The target was a protein-tyrosine-phosphatase.

Target sequence: MTQTADPSAPVASTAVAPRIDPAPRTDERAPGLAAVTPVRHDVRMQQDADAPFRVSFVCSGNICRSPMAGIVFAQIAADAGLSDRFQVESAGTGDWHVGEPADERTIAALAARGYDGSRHRARQFDPDRFPDLDLVVALDRSHERVLRSWAPTMDDAAKVTLLLRYDDAWPQQTDVPDPYYADRHEFDRVLSTVERACRALFRQLEPAVRQGAP

Starting minibinder sequence: DDDDDEDERRLRELWRELREKYEEARRNGMSPRSENRILVFFLAQNGNLSRGIIRRLIELFERWYDEQR

Structure prediction before any mutation:
């Protein structure tokens, strides 16, 4: 059910005709959906200054570090009144956790600081998504290397950056440690590092993002 | 004082690079609505900038942009 339809297919308005099986949902307010059809094979629409800035945070399994970063960054933007100026997601370079929630220790660490990680579901980063993203934030240098090698073009590769590049407290540190095999103290330390770096990244972007604000 | 000179040199370099990216984008037919996205992405590419440099860079960009109108 994912986006498997061939972009060239005549998918326009092939709204699923009401089936006979259920009593037809005759409140076909659904017809309004046709007005919202995303342009499937024509996707040049993300150049608008009013469109959200699209950020993906990427680690290996998308159950520990990158969900922390995505959830924290989205909350920082929301606290600043700028949630509608960002579209934030996270993903992993690997696929072994796809569909799983975040690690329970990730959820617990987030919850202890007032974040909600319970709705997260792991996904693998899809390199075909590079044109749909503005910034791809790697949690460590191994993620950065993989993402740059996956990028279809040099312009897409240029979207890849390191989260800790923005952390001015420890400018020599490049990697957010992987807490997966560690105890819960390490999850707390990693979350602190992620918070500090996400706040720095947000502060870096915020003045420019506000330029377009009403 | 040497730090101030370094900041000024850094600001001039950043401003030159930003202006060149904007001019290139306009030559390639980028819409005016994409201009803020160029600025946001430029800041992301040059992470670890001081807030003073960022503020001054945006002020330079705004003045230059207004003069192009």
């Amino acid at each position: 059910m994912t986006q498997t339809a061939d972009p060239s297919a005549p998918v326009a308005s092939t709204a699923v005709a009401p089936r006979i099986d259920p009593a037809p949902r005759t409140d076909e307010r659904a017809p309004g959906l046709a007005a919202v059809t995303p342009v499937r094979h024509d996707v040049r629409m993300q150049q608008d200054a009013d469109a959200p800035f699209r950020v993906s945070f990427v680690c290996s399994g998308n159950i520990c570090r990158s969900p922390m970063a995505g959830i924290v960054f989205a909350q920082i933007a929301a606290d600043a009144g700028l949630s509608d100026r960002f579209q934030v997601e996270s993903a992993g370079t690997g696929d072994w956790h796809v569909g799983e929630p975040a690690d329970e220790r990730t959820i617990a660490a987030l919850a202890a600081r007032g974040y909600d990680g319970s709705r997260h579901r792991a996904r693998q980063f899809d390199p075909d998504r590079f044109p749909d993203l503005d910034l791809v934030v790697a949690l460590d240098r191994s993620h950065e290397r993989v993402l740059r090698s996956w990028a279809p073009t040099m312009d897409d590769a240029a979207k890849v950056t390191l989260l800790l590049r923005y952390d001015d407290a420890w400018p020599q540190q490049t990697d957010v440690p992987d807490p997966y095999y560690a105890d819960r103290h390490e999850f707390d330390r990693v979350l602190s590092t992620v918070e500090r770096a996400c706040r720095a990244l947000f502060r870096q972007l915020e003045p420019a993002v506000r330029q377009g604000a009403p | 004082d040497d730090d101030d000179d370094e900041d000024e040199r850094r600001l001039r370099e950043l401003w030159r690079e930003l202006r060149e990216k904007y001019e290139e984008a306009r030559r390639n037919g980028m819409s005016p609505r994409s201009e803020n996205r160029i600025l946001v992405f430029f800041l992301a590419q040059n992470g670890n900038l001081s807030r003073g440099i960022i503020r001054r860079l945006i002020e330079l960009f705004e003045r230059w942009y207004d003069e192009q109108r």

All structures and effects described here came from computation, and none was measured in an experiment.

The first mutant combined L39→K in the binder's second helix with I54→L in its third. L39 had rested against the target's A208, and I54 against the target's Q204 and P207. With these mutations, predicted engagement with the target was severely impaired, and the starting design remained the running best. The mutant could not be placed reliably on the target. A charge beside the small, nonpolar A208 may have been costly, as may a change of shape against P207, but the two effects could not be separated.

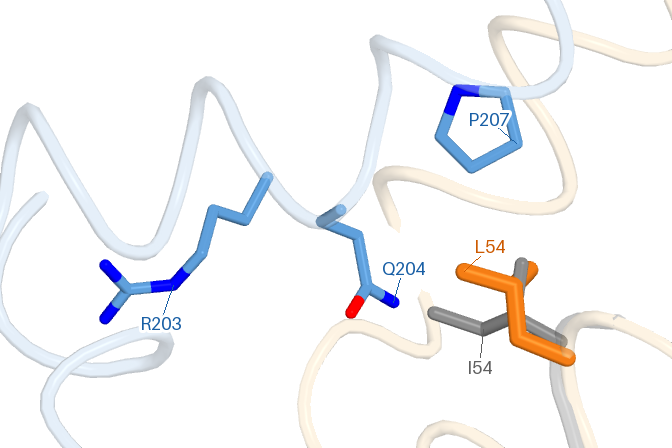
I54→L near the target's R203, Q204 and P207, with the mutant laid onto the earlier pose and the old side chain in gray, the new one in orange and target residues in blue. In every panel, a dashed line is a polar contact in that particular model; some don't hold up in repeat predictions, and the text doesn't count them.

The next mutant carried L39→I and L43→H, both in the second helix. Binder L39 had touched the target's A208, while L43 had hydrogen-bonded through its backbone to the target's Q204. Following these mutations, the binder was expected to bind far less tightly than the running best. No dependable binding mode emerged. Isoleucine branches close to the backbone and histidine is more polar than leucine, so either could have disturbed how this helix sat.

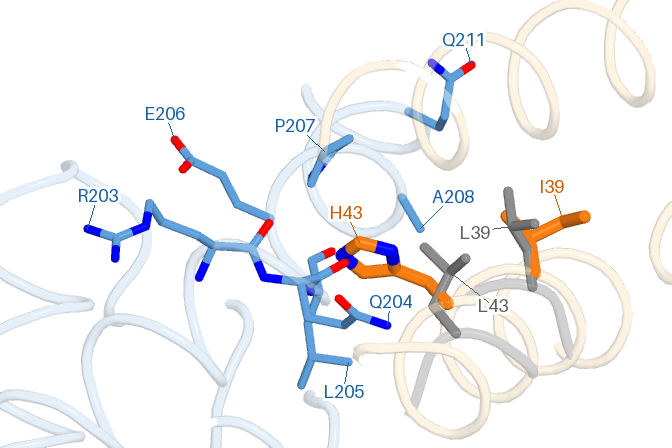
L39→I and L43→H, laid onto the earlier pose, beside the target's R203 to A208 and Q211.

S34→E and G47→S altered two binder loops. S34 had only grazed the target's D48 and A49, and G47 had done the same at R165, Y166 and Q204. Where these mutations were made, predicted affinity slipped, and neither was kept. S47 leaned on the target's R165 and Y166, while E34 found no lasting partner. The binder moved, gaining a salt bridge from its R33 to the target's D134 but bringing that arginine close to the target's like-charged R54. Binder N36 also lost its hydrogen bond to the target's A208 backbone, so the rearrangement may have cost more than it supplied.

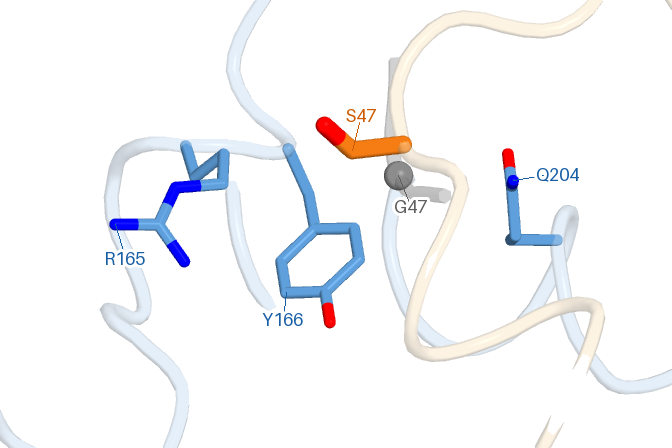
G47→S with the target's R165, Y166 and Q204.

V40→D in the second helix was paired with L49→F in the loop after it. Binder V40 had nestled among the target's F53, L205, A208 and V209, and L49 had lain against Q204 and hydrogen-bonded to it through the backbone. This mutant's computed affinity decreased sharply, and it was dropped. Its position on the target was uncertain. Burying a carboxylate in a hydrophobic pocket was the likeliest cause, although the bulkier F49 could have contributed.

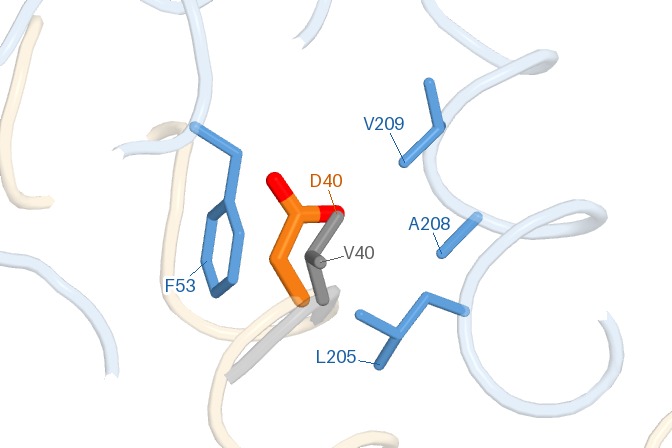
V40→D, laid onto the earlier pose, among the target's F53, L205, A208 and V209.

Another mutant combined M30→H, in a binder loop with no persistent target contact at that point, and I58→Y in the third helix. I58 had sat against the target's P207, A208 and Q211. Affinity was estimated to be much lower than that of the running best. H30 made no lasting contact, and Y58 retained only Q211. The binder was displaced, and its I54 came away from the target's P207, suggesting that the tyrosine ring was too large to let this helix lie close.

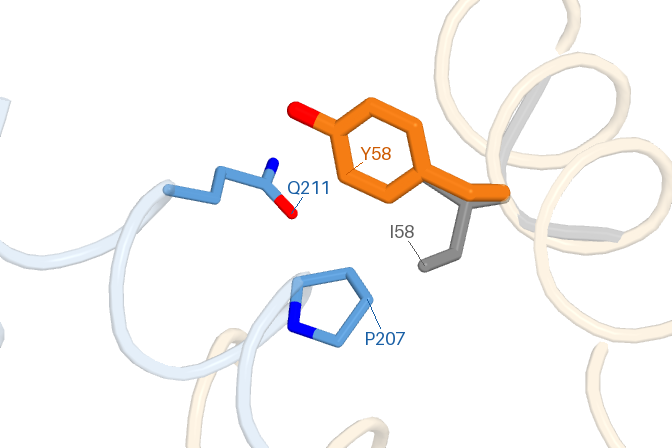
I58→Y with the target's P207 and Q211, the old binder laid onto the new pose.

E35→A and N48→A introduced alanines into the second helix and the following loop. Binder E35 had no regular partner on the target, and N48 had brushed the target's R165, Y166, D168 and Q204. With both mutations, predicted engagement was enhanced, and this mutant became the running best. Binder A48 formed a backbone-to-backbone hydrogen bond with the target's R165 and settled against Y166 and D168, while A35 stayed out of contact. Elsewhere, binder R37 gained contact with the target's A51, and F41 lost it with L135. The smaller residue at 48 probably let the loop approach more closely, though the helix-favoring A35 may also have helped.

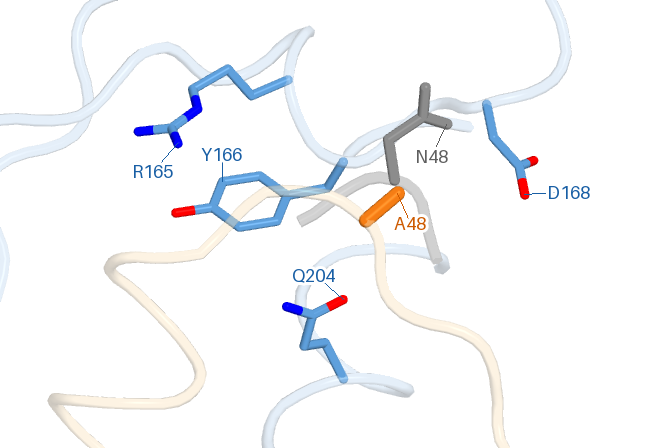
N48→A with the target's R165, Y166, D168 and Q204.

R37→Q and L39→F were then made in the second helix. Binder R37 had hydrogen-bonded to the backbone of the target's A51 and P52 and formed a salt bridge with D134, despite lying near the target's R54. L39 had rested on the target's A208. The mutant was predicted to bind less tightly than the running best and was set aside. Q37 kept only the bond to A51. F39 still touched A208, but the binder shifted and its N36 and I58 both lost hold of that residue. Removal of the salt bridge and crowding by the ring were both plausible causes.

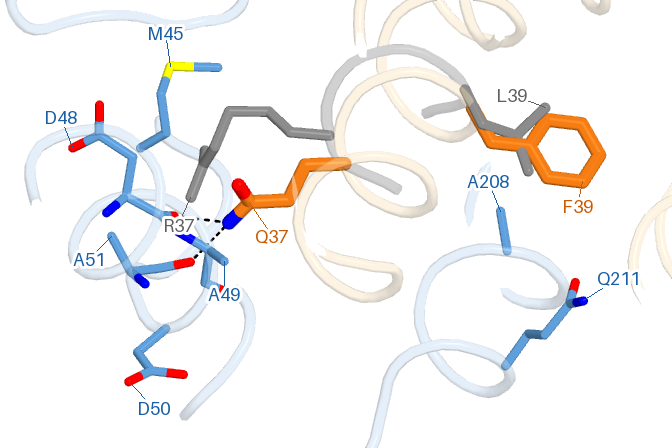
R37→Q and L39→F with the target's M45, D48 to A51, A208 and Q211.

R33→I changed a binder loop residue that had only skimmed the target's Q46, Q47 and D48. It came with D66→A, at a third-helix position away from the interface. Where these mutations were made, computed affinity was roughly preserved, and the running best was unchanged. Neither new residue held a contact with the target, so both original side chains appeared dispensable.

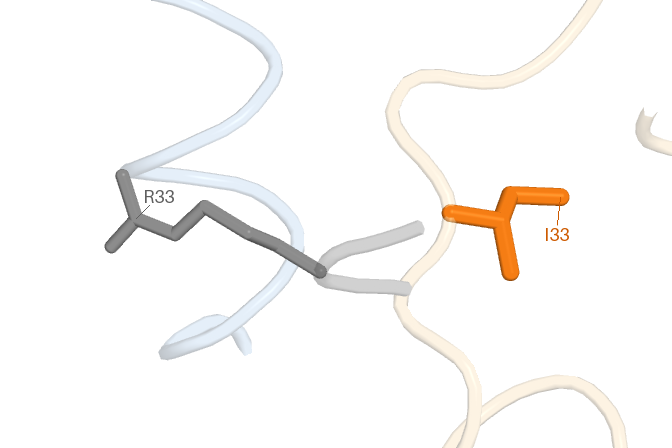
R33→I, the old binder laid onto the new pose, with no target residue near enough to be drawn.

R37→Y was combined with R69→V at the binder's C-terminus. R37 had linked the target's A51 and P52 backbone with D134, whereas R69 had no stable contact. This mutant's predicted affinity decreased greatly, and it was discarded. No binding mode could be assigned with confidence. Tyrosine could offer neither arginine's charge nor its spread of hydrogen-bond donors, making position 37 the more likely cause.

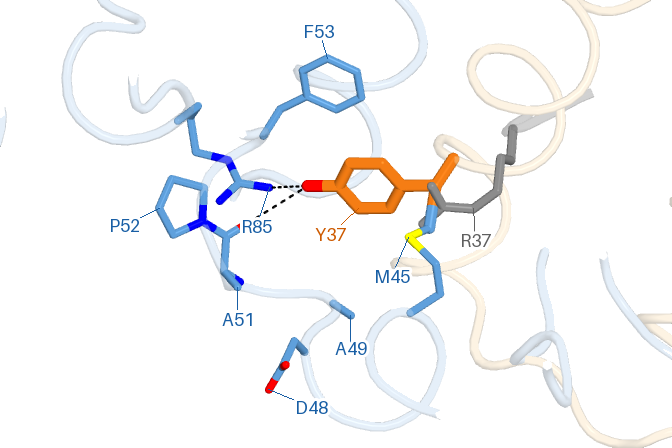
R37→Y with the target's M45, D48, A49, A51, P52, F53 and R85.

R51→Q was made alone, at a position in the binder's third helix that had made no consistent contact. Affinity was estimated to be higher than that of the running best, and the mutation was carried forward. The binder adjusted its seating, and Q51 hydrogen-bonded to the backbone of the target's R203. A shorter, neutral amide probably suited this spot because it could make that bond without bringing a positive charge toward a target arginine.

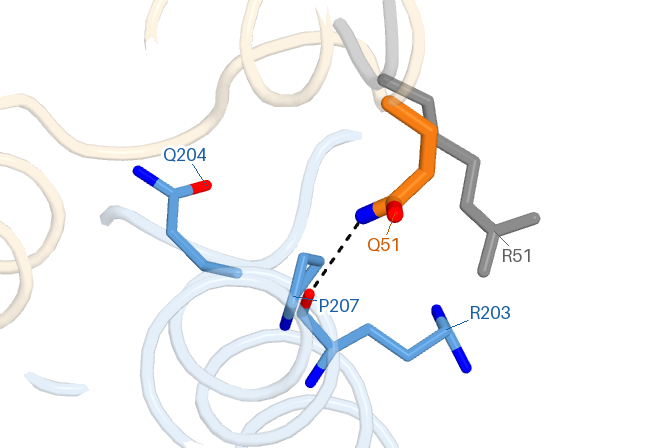
R51→Q with the target's R203, Q204 and P207.

The following mutant carried E62→S and R69→Q. Binder E62, in the third helix, had lain against the target's Q211 and hydrogen-bonded to it, while the terminal R69 had no fixed partner. With these mutations, modelled engagement was enhanced, giving a new running best. S62 kept a hydrogen bond to Q211, and Q69 remained off the target. Serine may have made the bond with less flexibility to give up, but the contacts did not clearly explain the gain or show which mutation produced it.

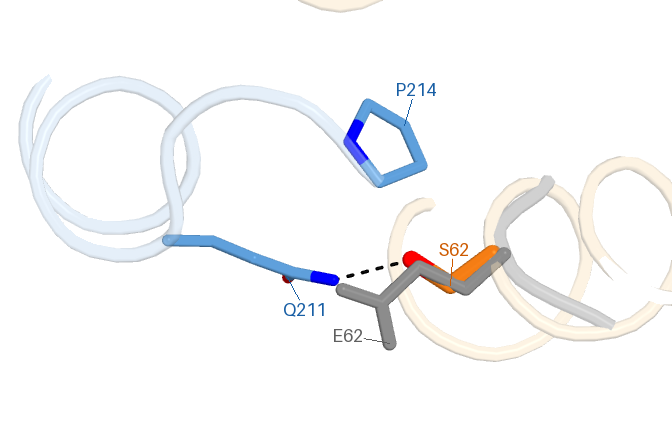
E62→S with the target's Q211 and P214.

R37→I was tested by itself. In the running best, binder R37 had hydrogen-bonded to the backbone of the target's D48, A51 and P52 and paired with D134. Following this mutation, the binder was expected to bind far less tightly, so arginine was retained. I37 touched only the target's F53, the binder moved, and its A48 lost contact with the target's D168. Evidently a hydrophobic contact could not replace the polar network, which agreed with the glutamine and tyrosine mutants.

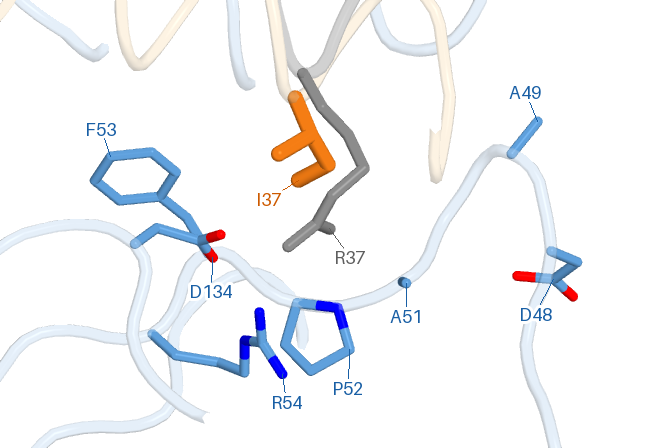
R37→I with the target's D48, A49, A51 to R54 and D134.

L18→Y in the binder's first helix was paired with P32→G in the next loop. Neither original residue had engaged the target in a sustained way. Where these mutations were made, predicted affinity slipped, and the pair was rejected. Y18 stayed away from the target, G32 just reached the target's D48, and the binder sat differently. The contacts did not account for the loss, which may have arisen within the binder's own fold.

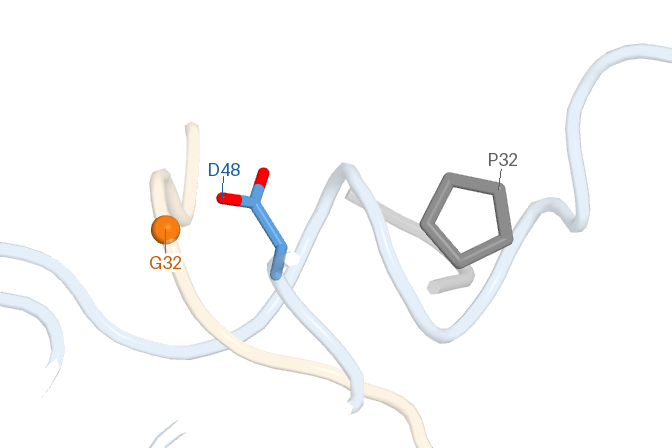
P32→G with the target's D48, the old binder laid onto the new pose.

N28→R changed a non-contacting residue of the first helix, and V40→I changed the binder residue held by the target's F53, L205, A208 and V209. This mutant's computed affinity was about maintained, and it did not replace the running best. I40 touched the same pocket residues, and R28 formed a salt bridge with the target's D155. The pocket seemed to accept a slightly larger aliphatic group, while the new ion pair may have been too exposed to add much.

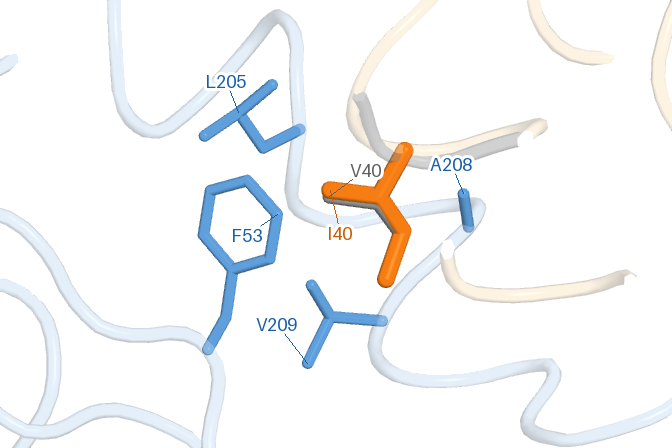
V40→I among the target's F53, L205, A208 and V209.

P32→G, at the non-contacting binder loop position, was also combined with I58→V. Binder I58 had rested on the target's P207 and A208. Affinity was estimated to be close to that of the running best, which stayed in place. The binder repositioned, with V58 touching P207, A208 and Q211, and G32 making no lasting contact. A compact aliphatic residue apparently sufficed at 58. Since G32 was tolerated here, L18→Y became the likelier cause of the earlier predicted loss.

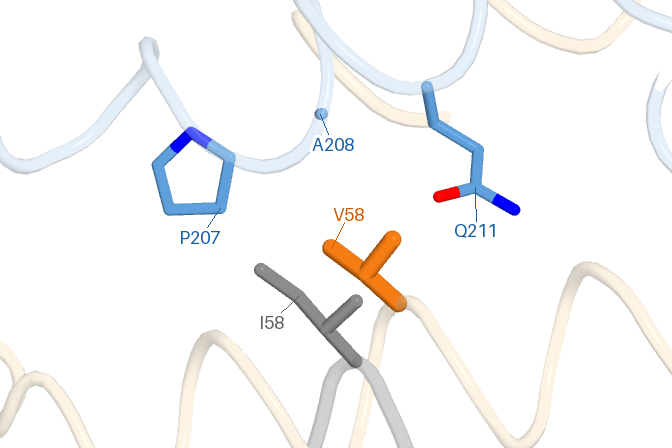
I58→V with the target's P207, A208 and Q211.

L43→Y in the second helix was made with R55→I in the third. Binder L43 had bonded through its backbone to the target's Q204, and R55 had made only glancing contact with P207. With these mutations, predicted engagement was severely impaired, and neither was kept. The mutant had no well-defined placement on the target. As with histidine, a ring at 43 may have fitted poorly, although neither substitution was tested alone.

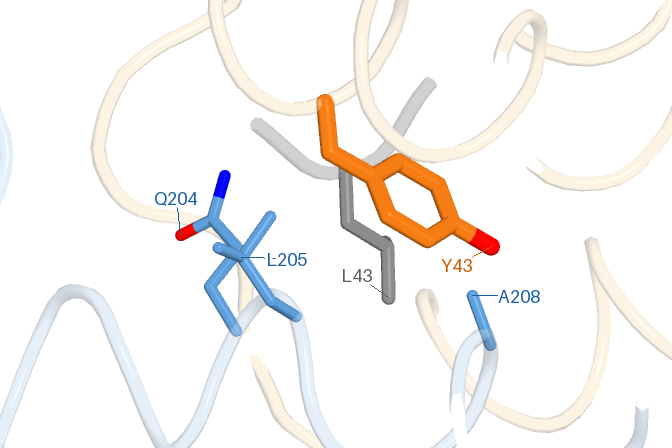
L43→Y, laid onto the earlier pose, with the target's Q204, L205 and A208.

The best design overall carried E35→A, N48→A, R51→Q, E62→S and R69→Q. It was predicted to bind far better than the starting design, through a confidently modelled interface.

Final sequence: DDDDDEDERRLRELWRELREKYEEARRNGMSPRSANRILVFFLAQNGALSQGIIRRLIELFSRWYDEQQ

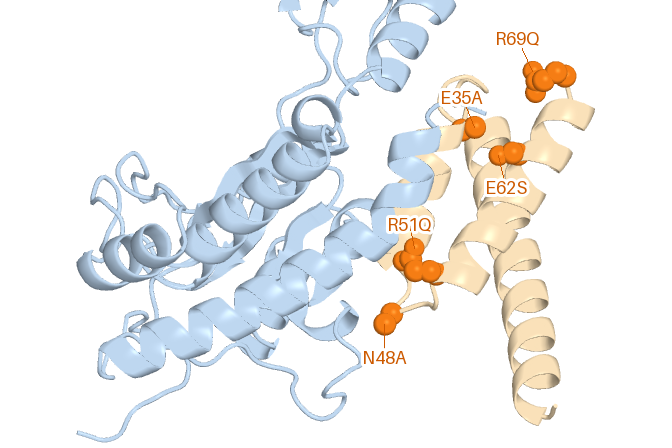
The whole final complex, with the target in pale blue, the binder in pale orange and side chains that differ from the start as orange spheres.

The predictions favored two anchors on the binder's second helix: arginine at 37, joining the target's D48, A51 and P52 backbone to D134, and valine or isoleucine at 40, in the pocket of F53, L205, A208 and V209. They also favored keeping leucines at binder positions 39, 43 and 49, along the target's Q204 to A208, with isoleucine at 54 and isoleucine or valine at 58 against P207. Around this core, the preferred binder residues were alanine at 48 beside the target's R165 and Y166, glutamine at 51 reaching the R203 backbone, and serine at 62 bonding to Q211. Replacing binder R37 was the clearest thing to avoid. Charges at 39 or 40 and aromatic rings at 39, 43, 49 or 58 were also disfavored, though that evidence came only from paired mutations.